Interviewer: How does the starting nanobody sit on its target, a putative bacterial sensory transduction regulator from Corynebacterium?

The target sequence is: MNLERLKKILEAEDTDHVTHGPDTLKLPAETASLFITIDHESKLLRFKSQWTWIGLKPKKKAKLRRRVHTLNYDGWLSGCFTDVTRPDEISVYTTYDWPIDIEFTDEQISDMLLYVFQCCLEIQQTLEKKFPNYIREQS

The starting nanobody is: QVQLQESGGGLVQAGGSLRLSCKASGIPVSSFTMTWYRQAPGKERELVALIGIFGRTETVDSVKGRFTISRDNVQNTVYLEMNNLKPEDTAVYYCNAERRLRGLDYWGQGTQVTVSS

Designer: Every structure and outcome here comes from computation, with nothing measured. Numbering runs sequentially along each chain, without an antibody scheme.

In CDR2, Phe54 rests in a largely hydrophobic patch of target Thr15, Leu27, Leu113, Leu114 and Phe117. In CDR3, Arg99, Arg100 and Arg102 form salt bridges with target Glu13, Asp14 and Asp111, while Leu101 lies against a helix. Ser30 and Ser31 of CDR1 hydrogen-bond to target Gln118.

Interviewer: What does F54W+L101F do?

Designer: It is predicted to be harmful. Both edits enlarge side chains already in contact with the target, and the mutant has no reliable placement. Crowding is possible, but neither edit can be singled out. The starting design stays as the incumbent, the best so far.

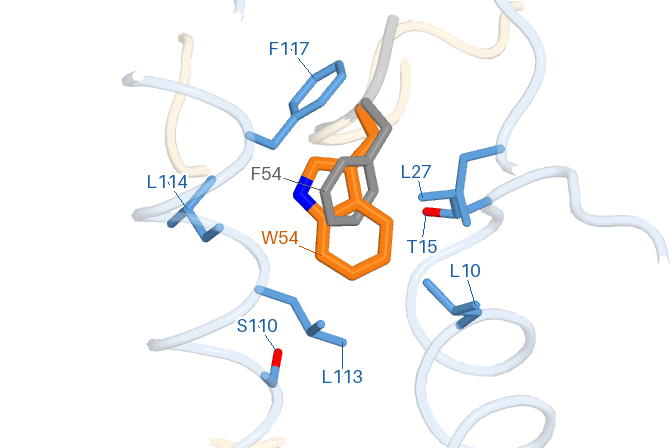
F54W near target Leu27, Leu114 and Phe117, with the old side chain gray, the new one orange and target residues blue. The close-ups each come from a single predicted structure, whose polar contacts are dashed; the description keeps to bonds found in a majority of the models.

Interviewer: And S30M+R100G+L101F?

Designer: This is also predicted to be harmful, with an uncertain pose. Methionine lacks the hydroxyl Ser30 offers target Gln118, and glycine cannot keep Arg100's salt bridge to target Asp14. Both mutants so far share L101F, so a ring may fit poorly against target Ile9 and Ala12, though that edit is not isolated.

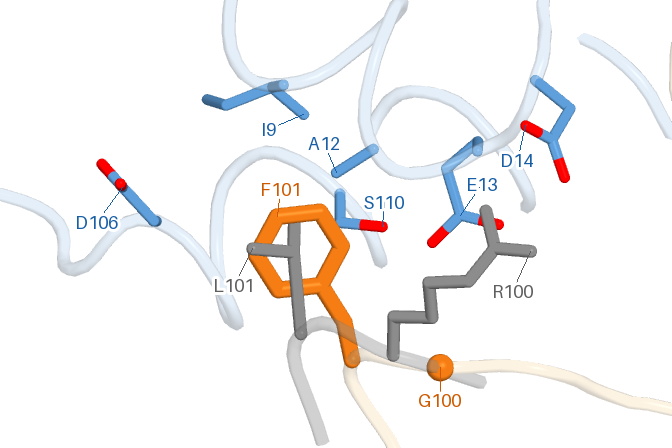
L101F and R100G beside target Ile9, Ala12, Glu13 and Asp14.

Interviewer: How about S31N+I53L?

Designer: The pair is predicted to be helpful, and the mutant becomes the incumbent. Asn31 keeps the hydrogen bond to target Gln118 and adds packing against target Leu114. Leu53 touches target Glu13 and Leu114, as isoleucine does, and Leu101 gains contact with target Glu107. Closer packing around that target leucine may explain the gain, but either edit could be responsible.

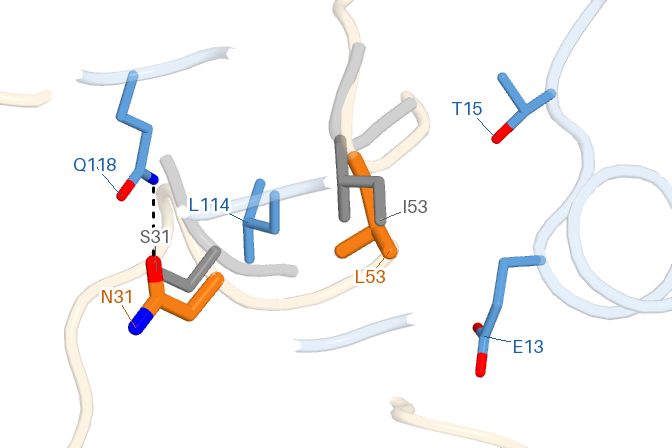
I53L and S31N with target Glu13, Leu114 and Gln118.

Interviewer: What happens with L53F+F54K+L101K?

Designer: That is predicted to be very harmful, and no dependable pose emerges. Lysines replace Phe54 in the hydrophobic patch and Leu101 against target Ile9 and Ala12, while position 53 grows bulkier. Burying charges on nonpolar surfaces is costly, which is a likely reason.

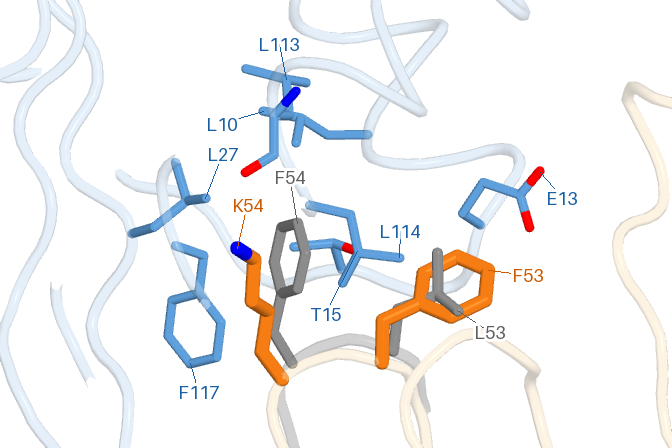
F54K and L53F laid onto the earlier pose, near target Leu27, Leu114 and Phe117.

Interviewer: What about F54V alone?

Designer: Even this single edit is predicted to be very harmful. Valine is hydrophobic but short, and probably cannot span the patch from target Leu27 to Phe117 as the ring does. The nanobody's placement becomes uncertain, suggesting that position 54 is an anchor where size matters.

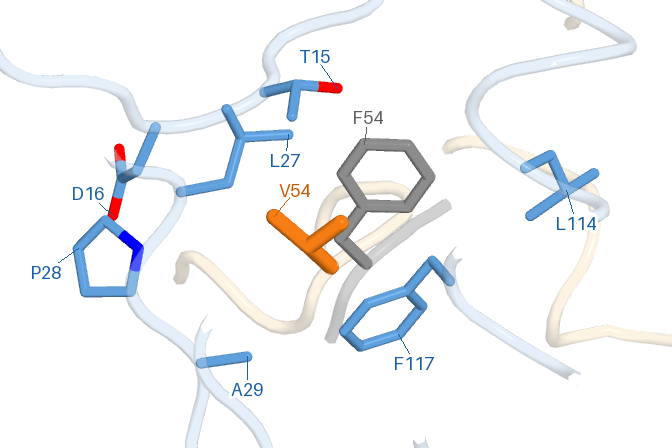
F54V among target Thr15, Leu27, Leu114 and Phe117.

Interviewer: How does R56S fare?

Designer: It is predicted to be harmless, with no gain, so the incumbent stays. Arg56 in CDR2 makes a salt bridge with target Asp16 and a hydrogen bond to the backbone of target Asp14. Serine hardly reaches either, so those interactions seem dispensable.

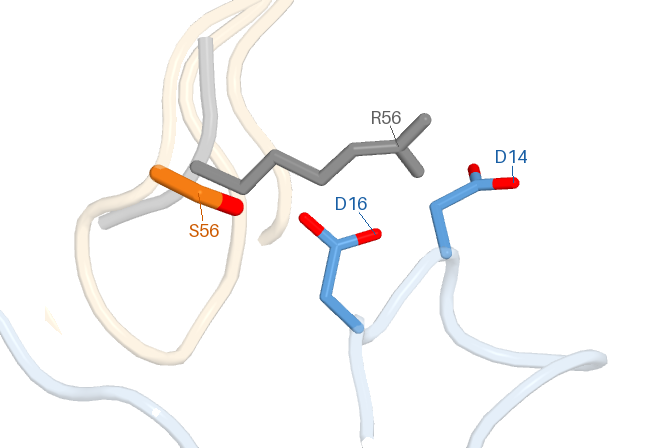
R56S beside target Asp14 and Asp16.

Interviewer: And R99K+R100Y+R102F?

Designer: Together they are predicted to be severely harmful, leaving no trustworthy pose. In the incumbent, Arg99 engages target Ser110 and Asp111, Arg100 pairs with target Asp14, and Arg102 also pairs with target Asp111. The aromatics remove two positive charges, and lysine offers fewer hydrogen bonds than arginine. The loop probably stops complementing this acidic surface.

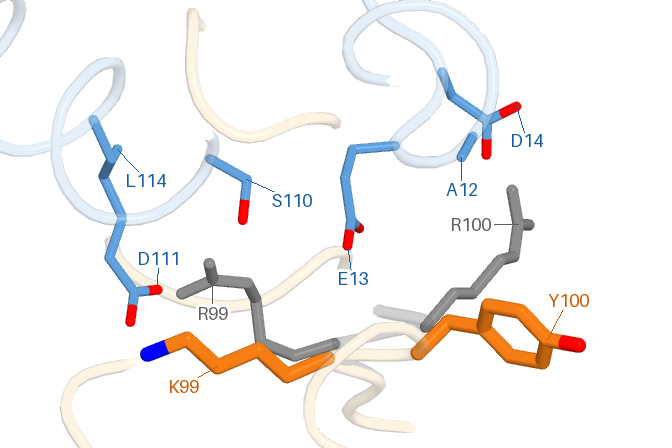
R100Y and R99K laid onto the earlier pose, near target Glu13, Asp14 and Asp111.

Interviewer: What comes of N31Y+R100S?

Designer: This mutant is predicted to be harmful. Serine gives up the salt bridge to target Asp14, and tyrosine may be too large where Asn31 meets target Leu114 and Gln118. With the pose in doubt, either explanation remains open.

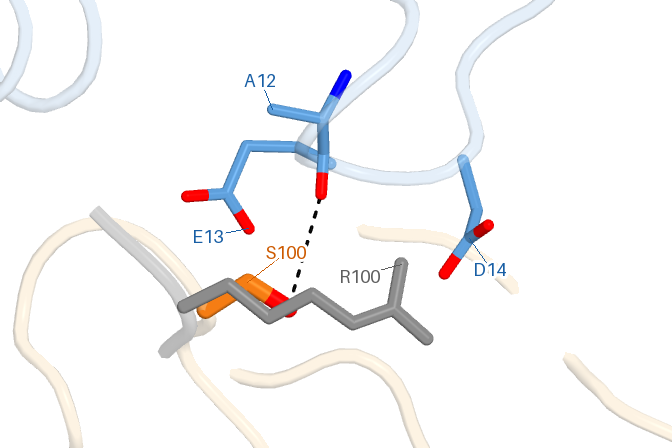
R100S next to target Ala12, Glu13 and Asp14.

Interviewer: What does T33I change?

Designer: The prediction is neutral, and the edit is not kept. Thr33 in CDR1 only grazes target Glu13 and Asp14, whereas isoleucine packs against that glutamate. Elsewhere, Arg102 gains a salt bridge to target Glu107, but Arg100 loses its hydrogen bond to target Ala12, and the binder's Glu58 nears the like charge of target Asp14. These shifts may cancel.

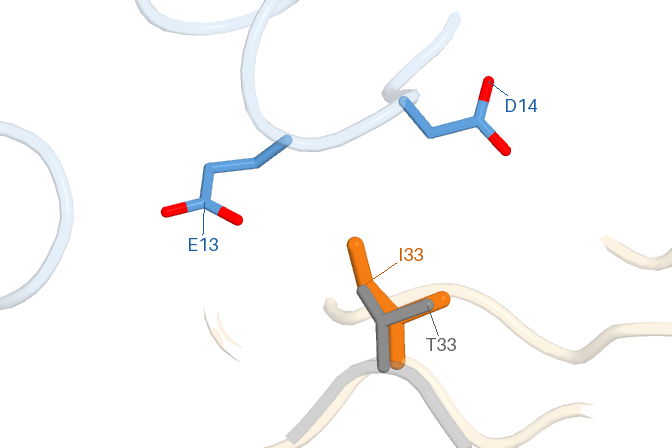
T33I beside target Glu13 and Asp14.

Interviewer: How about R102I?

Designer: It is predicted to be harmful. Arg102 lies against target Glu107 and pairs with target Asp111. Isoleucine offers these acids no charge partner, and the mutant cannot be placed with confidence. As a lone edit, it points to this arginine mattering in its own right.

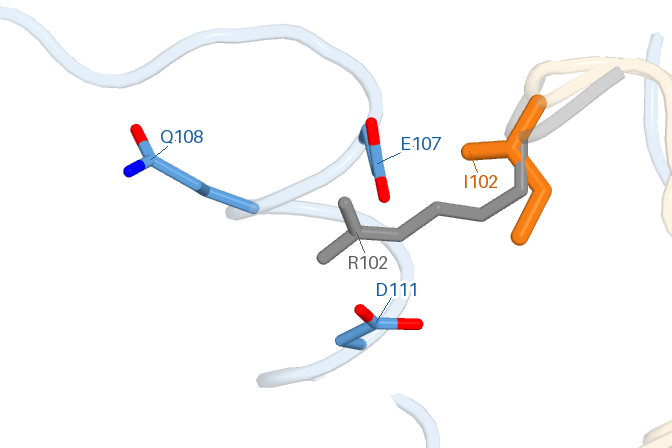
R102I near target Glu107, Gln108 and Asp111.

Interviewer: And L53H+F54G+R56K?

Designer: That combination is predicted to be very harmful, and its pose is unresolved. Glycine removes the ring from the hydrophobic patch, histidine puts a more polar group by target Leu114, and lysine keeps the charge at 56. Given F54V, the missing ring is the likeliest cause.

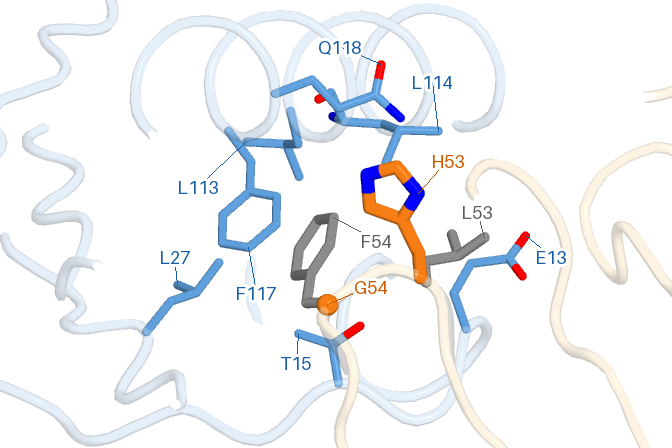
F54G and L53H laid onto the earlier pose, near target Leu27, Leu114 and Phe117.

Interviewer: What happens with R56Y?

Designer: Tyrosine is predicted to be harmless but no improvement, so arginine stays. The ring keeps contact with target Asp16 without the salt bridge, while Arg102 gains one with target Glu107. Position 56 again appears not to need a charge.

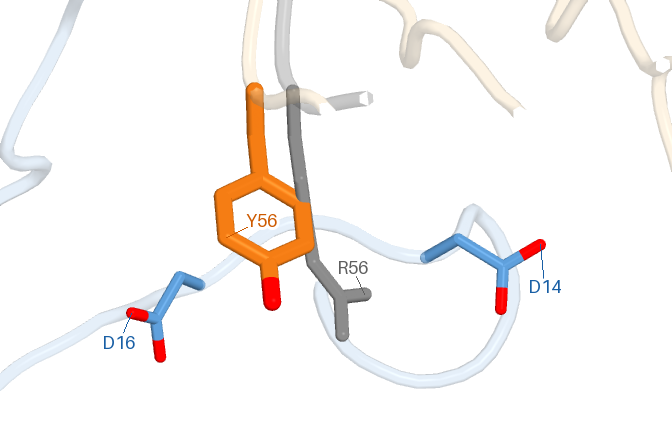
R56Y alongside target Asp14 and Asp16.

Interviewer: What about S30P+F54W+R56N?

Designer: This mutant is predicted to be helpful, and all three edits join the incumbent. Trp54 keeps target Leu27 and Phe117 but trades phenylalanine's other partners for target Ala29, Leu34, Cys120 and Leu121. It also hydrogen-bonds to the target backbone at Leu27 and Pro28, which a phenyl ring cannot do.

Asn56 keeps the hydrogen bond to the backbone of target Asp14, and Pro30 has little contact, like the serine in the previous incumbent. The binder's Thr33 and Leu50 now touch target Asp14, and Thr33 bonds to the backbone of target Glu13. Tryptophan plausibly drives the gain, though it is not isolated. The result with F54W+L101F may reflect its partner edit or the different background.

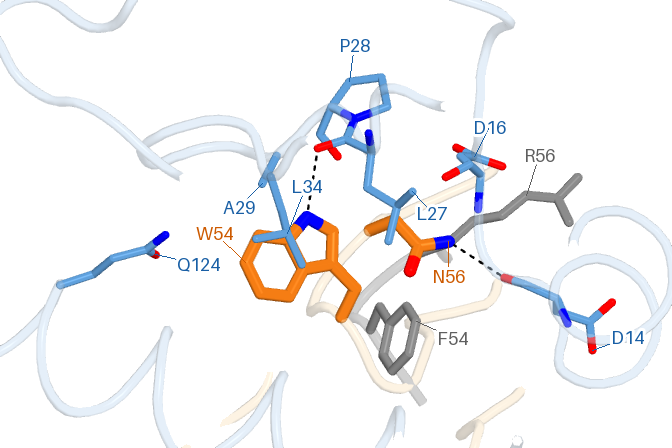
F54W and R56N with target Asp14, Asp16, Leu27, Pro28 and Leu34.

Interviewer: How does T33K+W54N+R100F fare?

Designer: It is predicted to be strongly harmful, with no credible placement. Asparagine is small and polar where Trp54 covers a broad nonpolar surface, phenylalanine cannot pair with target Asp14, and lysine may disrupt Thr33's close fit. The first two echo earlier losses, but their shares cannot be separated.

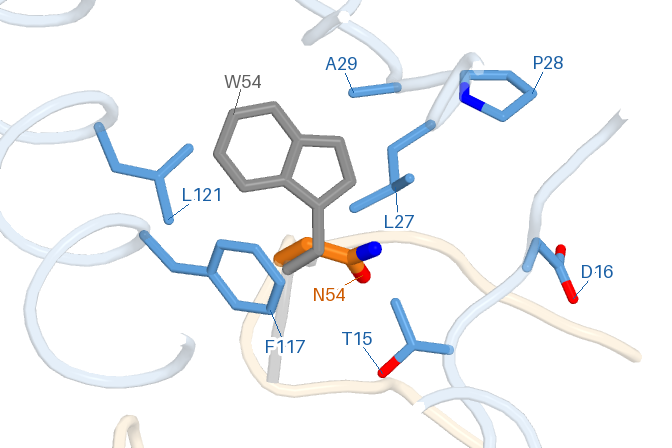
W54N laid onto the earlier pose, near target Leu27, Ala29, Phe117 and Leu121.

Interviewer: And E98R?

Designer: The edit is predicted to be helpful and is kept. Both glutamate and arginine at this CDR3 position only brush target Glu13, so direct contacts do not explain the gain. Reversing a negative charge near an acidic surface may improve longer-range attraction.

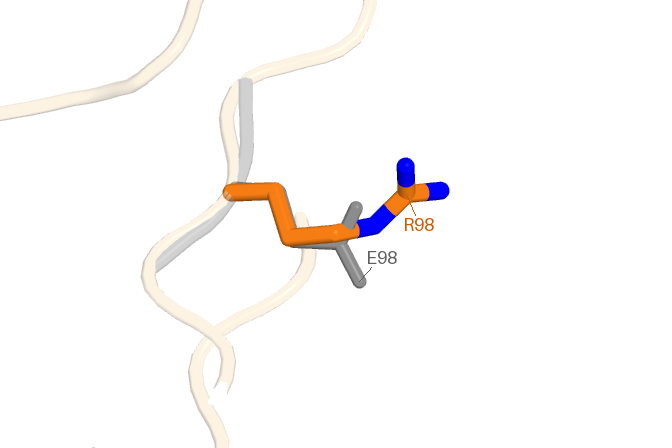
E98R, with no target residue close enough to be drawn.

Interviewer: Which design comes out best overall?

Designer: The one carrying S30P+S31N+I53L+F54W+R56N+E98R. It is predicted to bind far better than the start, with a confidently modelled interface.

Its sequence is: QVQLQESGGGLVQAGGSLRLSCKASGIPVPNFTMTWYRQAPGKERELVALIGLWGNTETVDSVKGRFTISRDNVQNTVYLEMNNLKPEDTAVYYCNARRRLRGLDYWGQGTQVTVSS

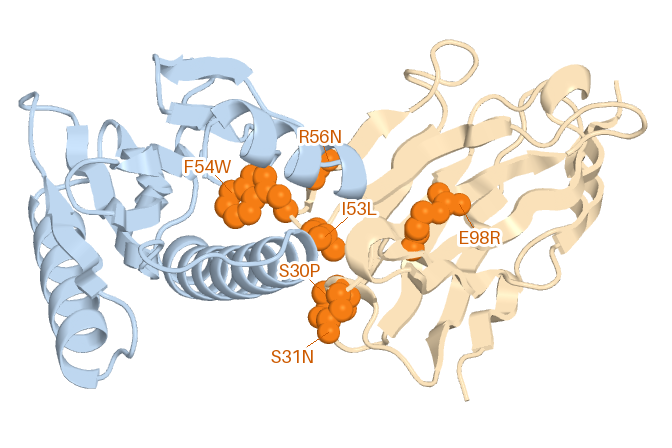
The whole final complex, with the target pale blue, the binder pale orange and side chains that differ from the start as orange spheres.

Interviewer: What does this target want from a binder?

Designer: The predictions favor a large aromatic at binder position 54, on the patch around target Leu27 and Phe117. The best design uses tryptophan, with Asn31 and Leu53 nearby against target Leu114. They also favor a positive CDR3: arginines at 99, 100 and 102 facing the target's acids, another at 98, and leucine at 101 against the helix. Among those CDR3 positions, only 98 and 102 have support from single edits.

Position 56 tolerates varied side chains, and 33 accepts threonine or isoleucine. The predictions argue against small or charged residues at 54, against stripping charge from CDR3 and, less certainly, against phenylalanine or lysine at 101.